The target is eukaryotic translation initiation factor 4E, the mRNA cap-binding protein, from an oomycete. Its site consists of several helices and the loops beside them, and the binder is a 66-residue minibinder with two helices.

Target sequence: MASGDSEKHELNEPWAIWEQREQGKNMSYGDKLFKLCSFSTVEEFWGYWNNIPSPSQVLFDGFTRKKFADRTVEGFAVFKEGIVPEWEDPENKNGGEWSIRKGALVLFTCGEAVDSFVSLQLPEVGAQELDAFWEKLVLGAIGELIDSGNEVTGVRVIHKNNKKDKKDSGNNYRYEIWLRGVSRAKADEIRNKTLDVVNSGSSGAPWVSNEFLYKKH

Starting binder sequence: MKTHEELLEEMRQITKALDGILYKLLHLRRAARKSGDSEIAEDADKALEPVFDVFFQVREAVKRLE

Co-folded model of the target and the binder:
């Protein structure tokens, strides 16, 4: 095993991992966000990360949104410690976000026809690609590969199962990179660095810049 | 002769070593920026991308083979 605390690899700042849940009738209005852990070293990150279920294990199984006895999970966020993954947080309030949507791959069972359509002809991701892209995005953020270390406040992945009466009906995932107030040129730079990070390795179809949408908070 | 599991464990150790290198480069880049040494900071920054790519190639292979 690694020798004691003298071999810890410090992150520049501490971060927290959050679980975002669907609001149930028995939950108070503000209880959608649940902090799972905080970490300040690489070793702590992997310790938590390897024991937190991945998005594919808790969001969508290829057929339906997963439901648990005590909750329904709609997403995960990894934000700098002290910043709540909400627009109202002072660090997010005057910022913005890049977002990109991917269709959730719907699986066949036993050769039967399944009434399952991907969302709006979006590029699809399956369970393995979902998890790999999320992990790359998270490591790119906490490792400061996607920014200089001071622009990104956090990253989020959300599973949406939109009703058919909406423009973007169907199952999709949205990945988000949340930013402090920065110039559009800096935001574009962060998007481009994010592409380099998520397209590393060999998991799934590469992301491209015209899939991203920028939104001011 | 090594088993599948023994080889997979070697791959895990390679992933751990790559993770260590990645974070040493991040530390070096930060220290160089703080010291105003733009040459070392730039060289560390350029090294991060290929190390990150190799790290994920090995890590994804480990996850696939587990």
């Amino acid at each position: 095993m690694a020798s004691g605390d003298s071999e810890k690899h410090e992150l520049n700042e501490p971060w927290a991992i959050w679980e975002q849940r669907e609001q149930g009738k028995n939950m108070s209005y503000g209880d959608k966000l649940f902090k799972l852990c905080s970490f300040s070293t690489v070793e702590e990150f992997w310790g938590y990360w390897n024991n937190i279920p991945s998005p594919s294990q808790v969001l969508f199984d290829g057929f339906t949104r997963k439901k648990f006895a005590d909750r329904t999970v709609e997403g995960f966020a990894v934000f700098k410690e002290g910043i709540v993954p909400e627009w109202e947080d002072p660090e997010n309030k005057n910022g913005g976000e890049w977002s990109i949507r991917k269709g959730a791959l719907v699986l066949f069972t036993c050769g039967e026809a399944v009434d399952s359509f991907v969302s709006l002809q979006l590029p699809e991701v399956g369970a393995q690609e979902l998890d790999a892209f999320w992990e790359k995005l998270v490591l790119g953020a906490i490792g400061e590969l996607i920014d200089s270390g001071n622009e990104v406040t956090g990253v989020r992945v959300i599973h949406k199962n939109n009703k058919k009466d909406k423009k973007d009906s169907g199952n999709n995932y949205r990945y988000e990179i949340w930013l402090r107030g920065v110039s559009r040129a800096k935001a574009d730079e962060i998007r481009n660095k994010t592409l380099d990070v998520v397209n590393s390795g060999s998991s799934g179809a590469p992301w491209v810049s015209n899939e991203f949408l920028y939104k001011k908070h | 002769m090594k088993t599948h599991e023994e080889l997979l464990e070697e791959m895990r150790q390679i992933t751990k070593a790559l993770d260590g290198i990645l974070y040493k480069l991040l530390h070096l880049r930060r220290a160089a920026r703080k010291s105003g040494d733009s040459e070392i900071a730039e060289d560390a920054d350029k090294a991060l991308e290929p190390v990150f790519d190799v790290f994920f190639q090995v890590r994804e292979a480990v996850k696939r083979l587990e």

All structures and binding outcomes here are computational estimates, and none has been measured. Each candidate is made from the running best, initially the starting binder, and compared with it. Replacements are always in the binder.

Tyr23Met replaces a tyrosine on the first helix that rests against target His9, Leu11 and Val42. The candidate is predicted to impair binding. It cannot be placed reliably on the target, so its contacts are unknown, but a flexible methionine may cover this patch less well than a broad ring.

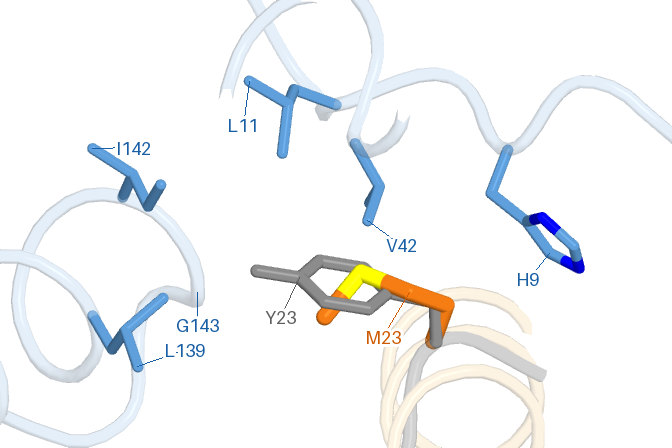
Tyr23Met beside target His9, Leu11 and Val42, with the old side chain in gray, the new one in orange and target residues in blue. The close-ups each come from a single predicted structure, whose polar contacts are dashed; a bond that most other predictions lack is treated as absent in the text.

On the second helix, Phe55Val changes a residue that lies against target Trp46. This candidate comes out far behind in the prediction, with no dependable bound arrangement. Valine is hydrophobic but probably too short to make up for the contact between two aromatic rings.

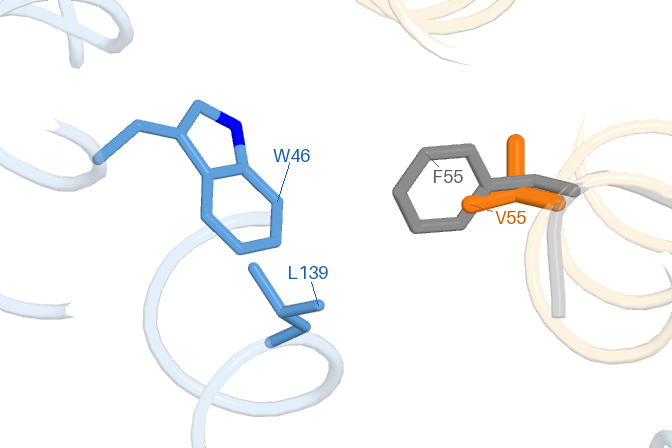
Phe55Val, overlaid on the earlier design's pose, near target Trp46 and Leu139.

Arg30His/Phe52Trp/Phe56Ile alters both helices. Arg30 packs and hydrogen-bonds with target Asn12 and forms a salt bridge with Glu144. Phe52 sits among target Leu139, Leu145, Val197 and Ser200, while Phe56 meets target Glu135, Lys136 and Leu139. The combination is predicted to impair binding greatly, and its placement is uncertain. A lost charge pair, crowding by tryptophan or a poor isoleucine fit could each contribute, but their effects cannot be separated.

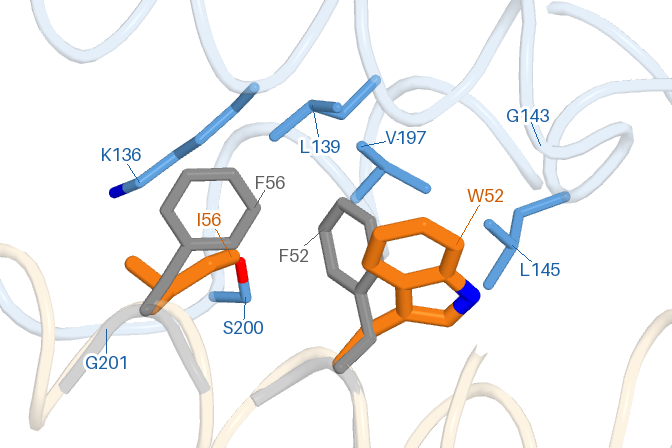
Phe52Trp and Phe56Ile, overlaid on the earlier design's pose, near target Lys136, Leu139, Leu145 and Val197.

Phe52Lys changes only the ring that sits among target Leu139, Leu145, Val197 and Ser200. It falls far behind in the prediction and yields no trustworthy complex. Burying a charged amine among these largely nonpolar side chains is likely to be costly.

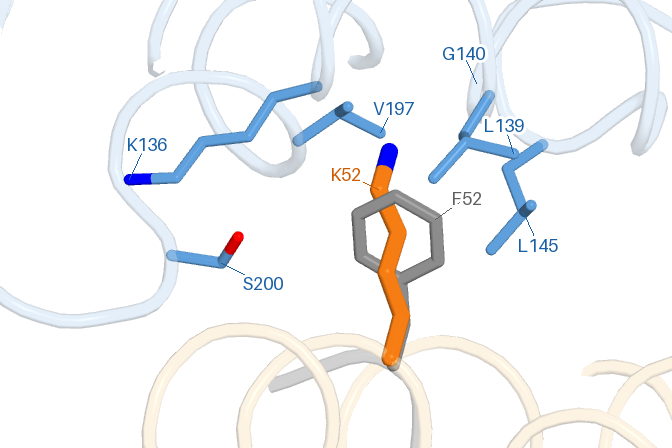
Phe52Lys, overlaid on the earlier design's pose, with target Leu139, Leu145, Val197 and Ser200.

Glu60Asp shortens a second-helix residue that forms a salt bridge with target Lys136 and hydrogen bonds with target Ser203 and the Ser202 backbone. The replacement is predicted to impair binding. Its new contacts cannot be assigned, but since the charge is retained, reach seems to matter here.

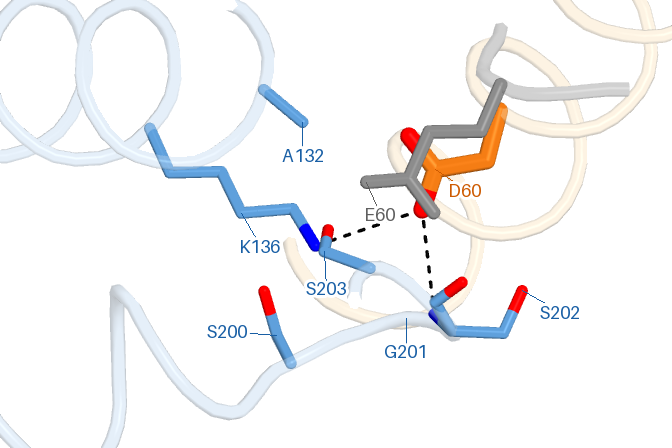
Glu60Asp near target Lys136, Ser202 and Ser203.

Phe52Thr puts a small, branched residue in place of the ring contacting target Leu139, Leu145 and Val197. The candidate comes out far behind in the prediction, without a well-defined position on the target. Threonine presumably leaves much of this hydrophobic space empty.

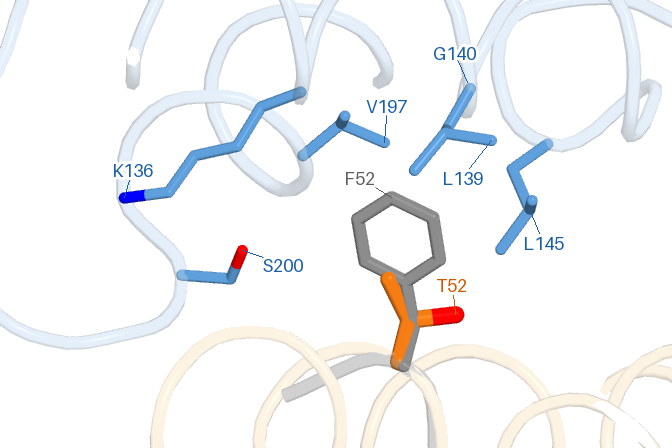
Phe52Thr, overlaid on the earlier design's pose, among target Leu139, Leu145 and Val197.

Arg59Ser replaces a second-helix arginine that lies along target Trp46 and Glu135 and pairs with the latter's charge. It is predicted to impair binding severely. No reliable complex emerges, though a short, neutral serine would be expected to supply neither the packing nor the salt bridge.

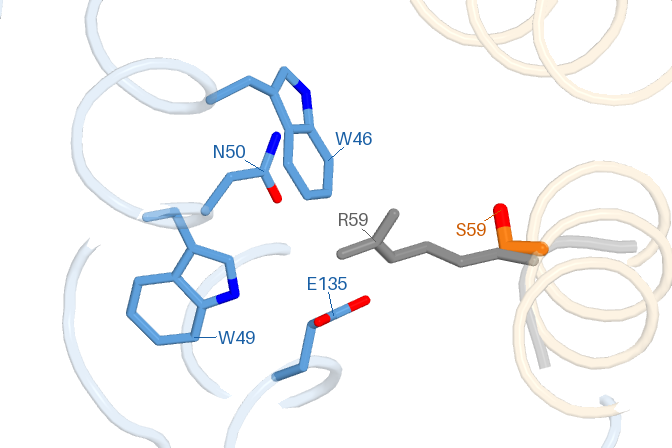
Arg59Ser near target Trp46, Trp49, Asn50 and Glu135.

Phe55Ile exchanges the ring against target Trp46 for an aliphatic side chain one carbon larger than valine. The prediction puts it far behind and leaves its docking unresolved. Together with the valine result, this suggests that hydrophobicity alone is insufficient and that the ring's size or flat face matters.

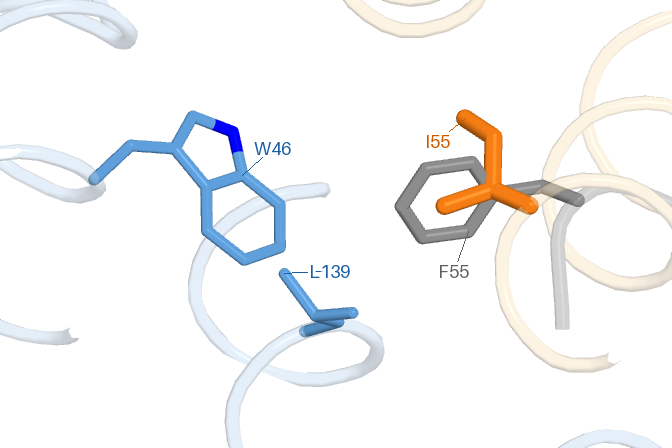
Phe55Ile beside target Trp46 and Leu139.

Glu49Phe replaces a second-helix glutamate that sits close to another negative charge, target Asp196. It is predicted to improve binding greatly and becomes the running best. Phe49 rests against target Asp196 and Ser200, so the gain plausibly combines relief of repulsion with added packing.

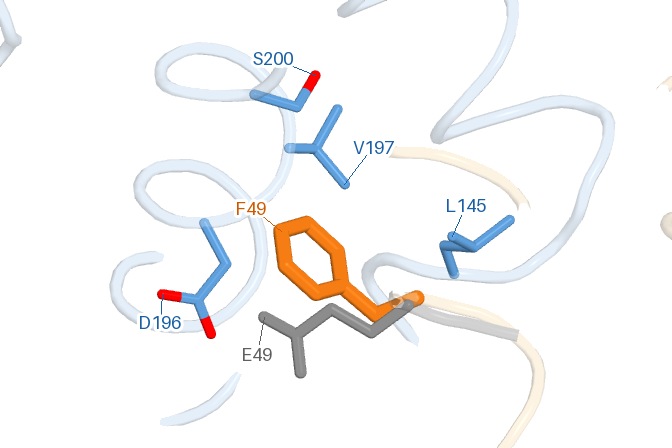
Glu49Phe near target Leu145, Asp196, Val197 and Ser200.

Phe52Gln is made in this new background, where Phe52 touches target Lys136, Leu139, Gly140, Leu145, Val197 and Ser200. It comes out far behind in the prediction. Of those partners, glutamine keeps only Leu145 and Val197, and binder Phe56 also loses its contact with target Glu135. Like lysine and threonine, it appears to be a poor substitute for a large nonpolar ring.

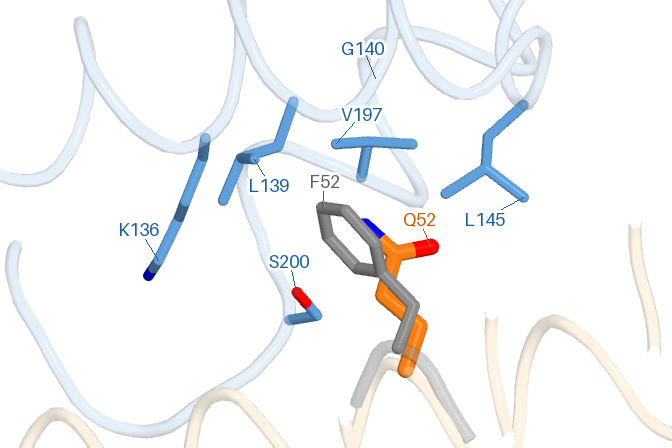
Phe52Gln among target Lys136, Leu139, Leu145 and Val197.

Leu26Asp replaces a first-helix leucine lying against target Gly143 and Glu144. The replacement is predicted to impair binding sharply. Aspartate only grazes Gly143. Nearby, binder Tyr23 trades contacts with target Leu11 and Gly143 for one with His9, and binder His27 no longer rests on target Glu10. Lost hydrophobic contact and a negative charge near Glu144 may together unsettle this helix's fit.

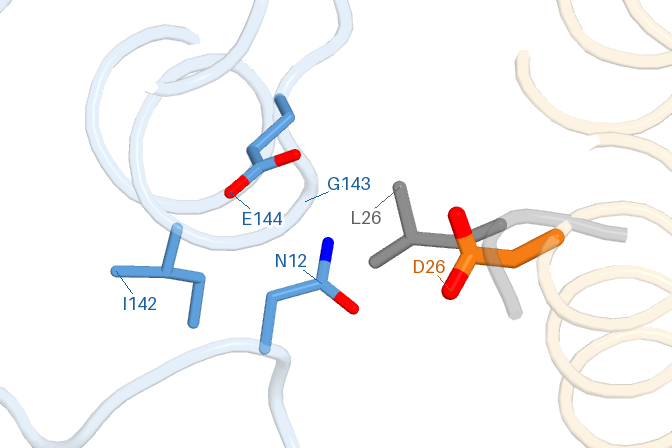
Leu26Asp near target Asn12, Gly143 and Glu144.

Glu60Asn removes the carboxylate that pairs with target Lys136 and, in the running best, hydrogen-bonds to the backbones and side chains of target Ser202 and Ser203. The candidate lands far behind in the prediction, and its contacts cannot be read with confidence. Asparagine is short like aspartate and also lacks the charge, which suggests that both properties count.

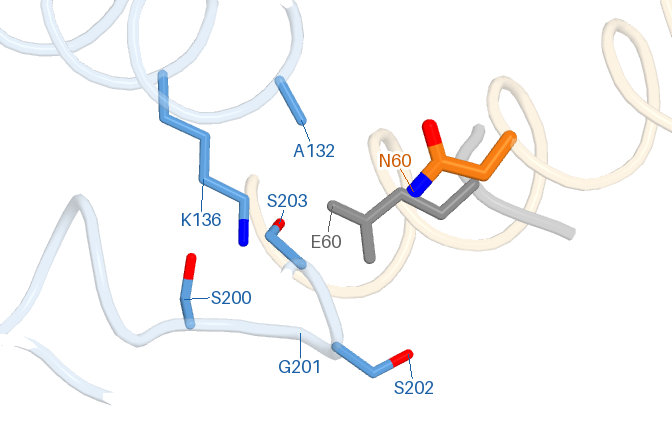
Glu60Asn beside target Lys136, Ser202 and Ser203.

Phe56Met replaces the second-helix ring that covers target Glu135, Lys136 and Leu139. It is predicted to improve binding and is carried forward alongside Phe49. Methionine contacts only target Lys136, so the contacts do not explain the gain.

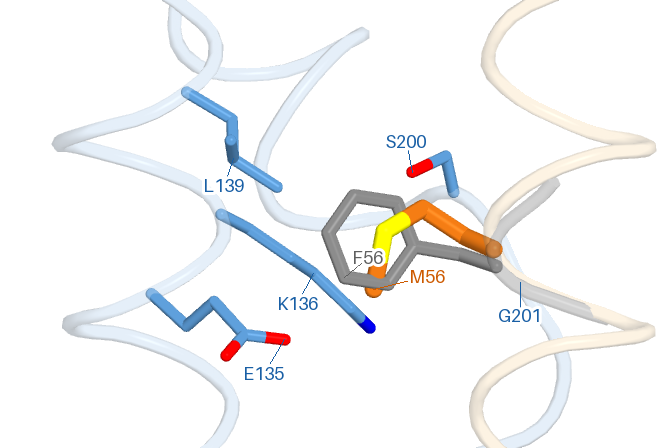
Phe56Met near target Glu135, Lys136 and Leu139.

His27Lys changes a first-helix residue that leans on target Glu10 and hydrogen-bonds to its backbone. The candidate comes out ahead in the prediction and becomes the running best. Lysine keeps that hydrogen bond and adds one to target Asn12. Binder Tyr23 gains its own bond to the Glu10 backbone while losing contact with target Leu11 and Gly143. A longer, more flexible donor probably suits this polar loop.

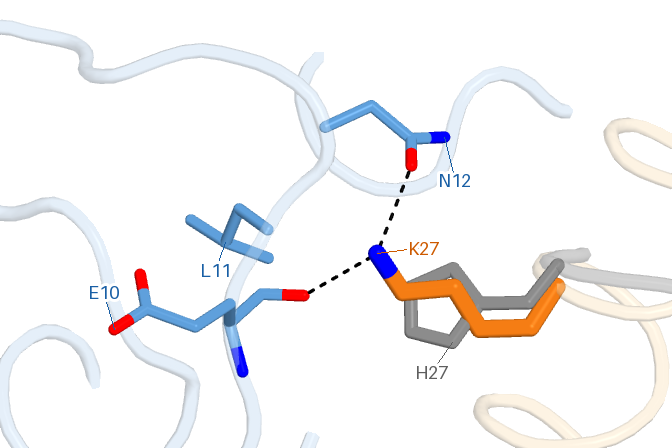
His27Lys beside target Glu10, Leu11 and Asn12.

Gly20Asp adds an acidic side chain at a first-helix position with no consistent target contact. Predicted binding is essentially unchanged, and the running best keeps glycine. Aspartate finds no lasting partner either, which likely accounts for the neutral result.

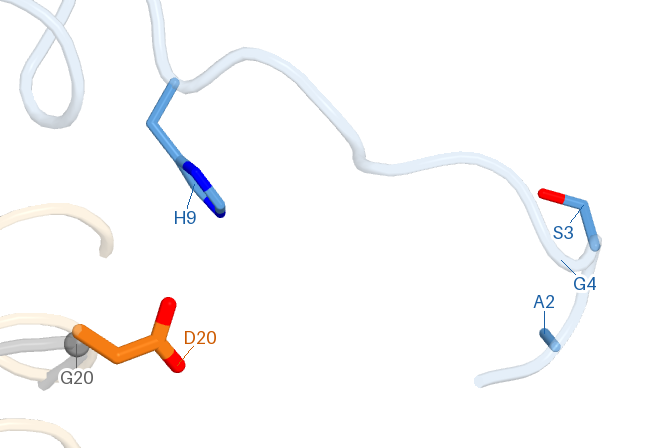
Gly20Asp with target Ala2, Ser3, Gly4 and His9.

Thr15Ile/Leu48Met/Phe49Leu combines three replacements. Thr15, on the first helix, has no regular partner in the target. On the second, Leu48 just brushes target Leu145, and Phe49 now contacts target Leu145, Lys193, Asp196 and Val197. The set is predicted to improve binding and is carried forward. Ile15 still makes no steady contact, Met48 settles against target Leu145, and Leu49 retains target Asp196 and Val197. Binder Glu60 gains packing with target Ser203, while binder Leu26 loses it with target Gly143. Met48 may take over the coverage of Leu145, but no single replacement can be credited.

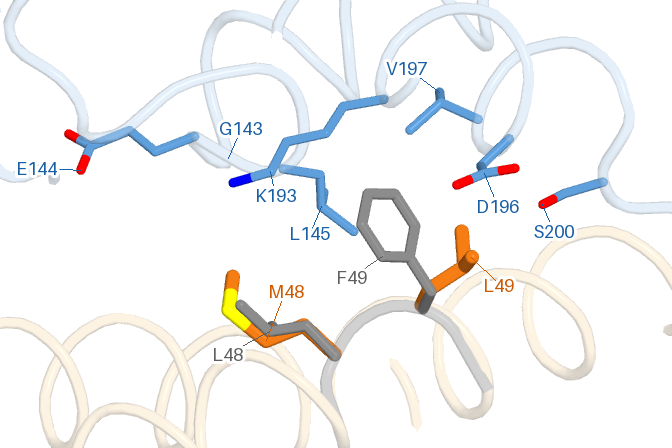
Phe49Leu and Leu48Met near target Leu145, Lys193, Asp196 and Val197.

The best design overall is Thr15Ile/His27Lys/Leu48Met/Glu49Leu/Phe56Met relative to the starting binder. It comes out far ahead of that binder in the prediction, and its interface is modelled with confidence.

Final binder sequence: MKTHEELLEEMRQIIKALDGILYKLLKLRRAARKSGDSEIAEDADKAMLPVFDVFMQVREAVKRLE

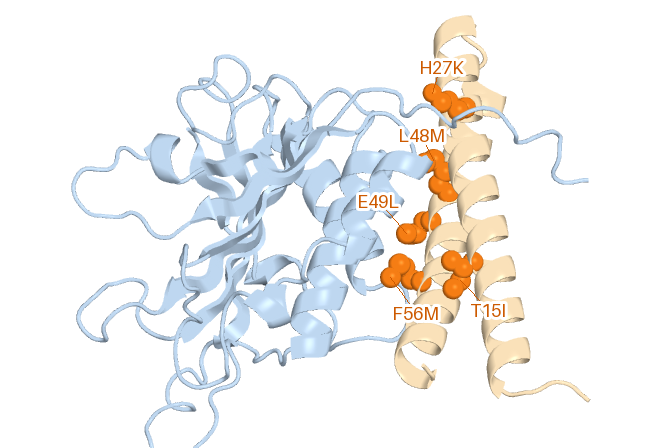
The final complex, with the target in pale blue, the binder in pale orange and side chains that differ from the start as orange spheres.

Against this target, the predictions favor two aromatic anchors on the binder's second helix: Phe52 among target Leu139, Leu145 and Val197, and Phe55 against target Trp46. They also favor long charged side chains beside them, with Arg59 reaching target Trp46 and Glu135, and Glu60 linking target Lys136 to Ser202 and Ser203. Binder position 49 does well with a nonpolar residue facing target Asp196, whether phenylalanine or, in the company of Met48 and Ile15, leucine. At position 56, methionine is preferred to phenylalanine.

On the first helix, the predictions favor Tyr23 against target His9 and Val42, nonpolar Leu26 beside target Glu144, and Lys27 donating hydrogen bonds to the loop bearing target Glu10 and Asn12. They argue against acidic residues at binder positions 26 and 49, small or polar residues at 52, valine or isoleucine at 55, and shorter side chains at 59 and 60.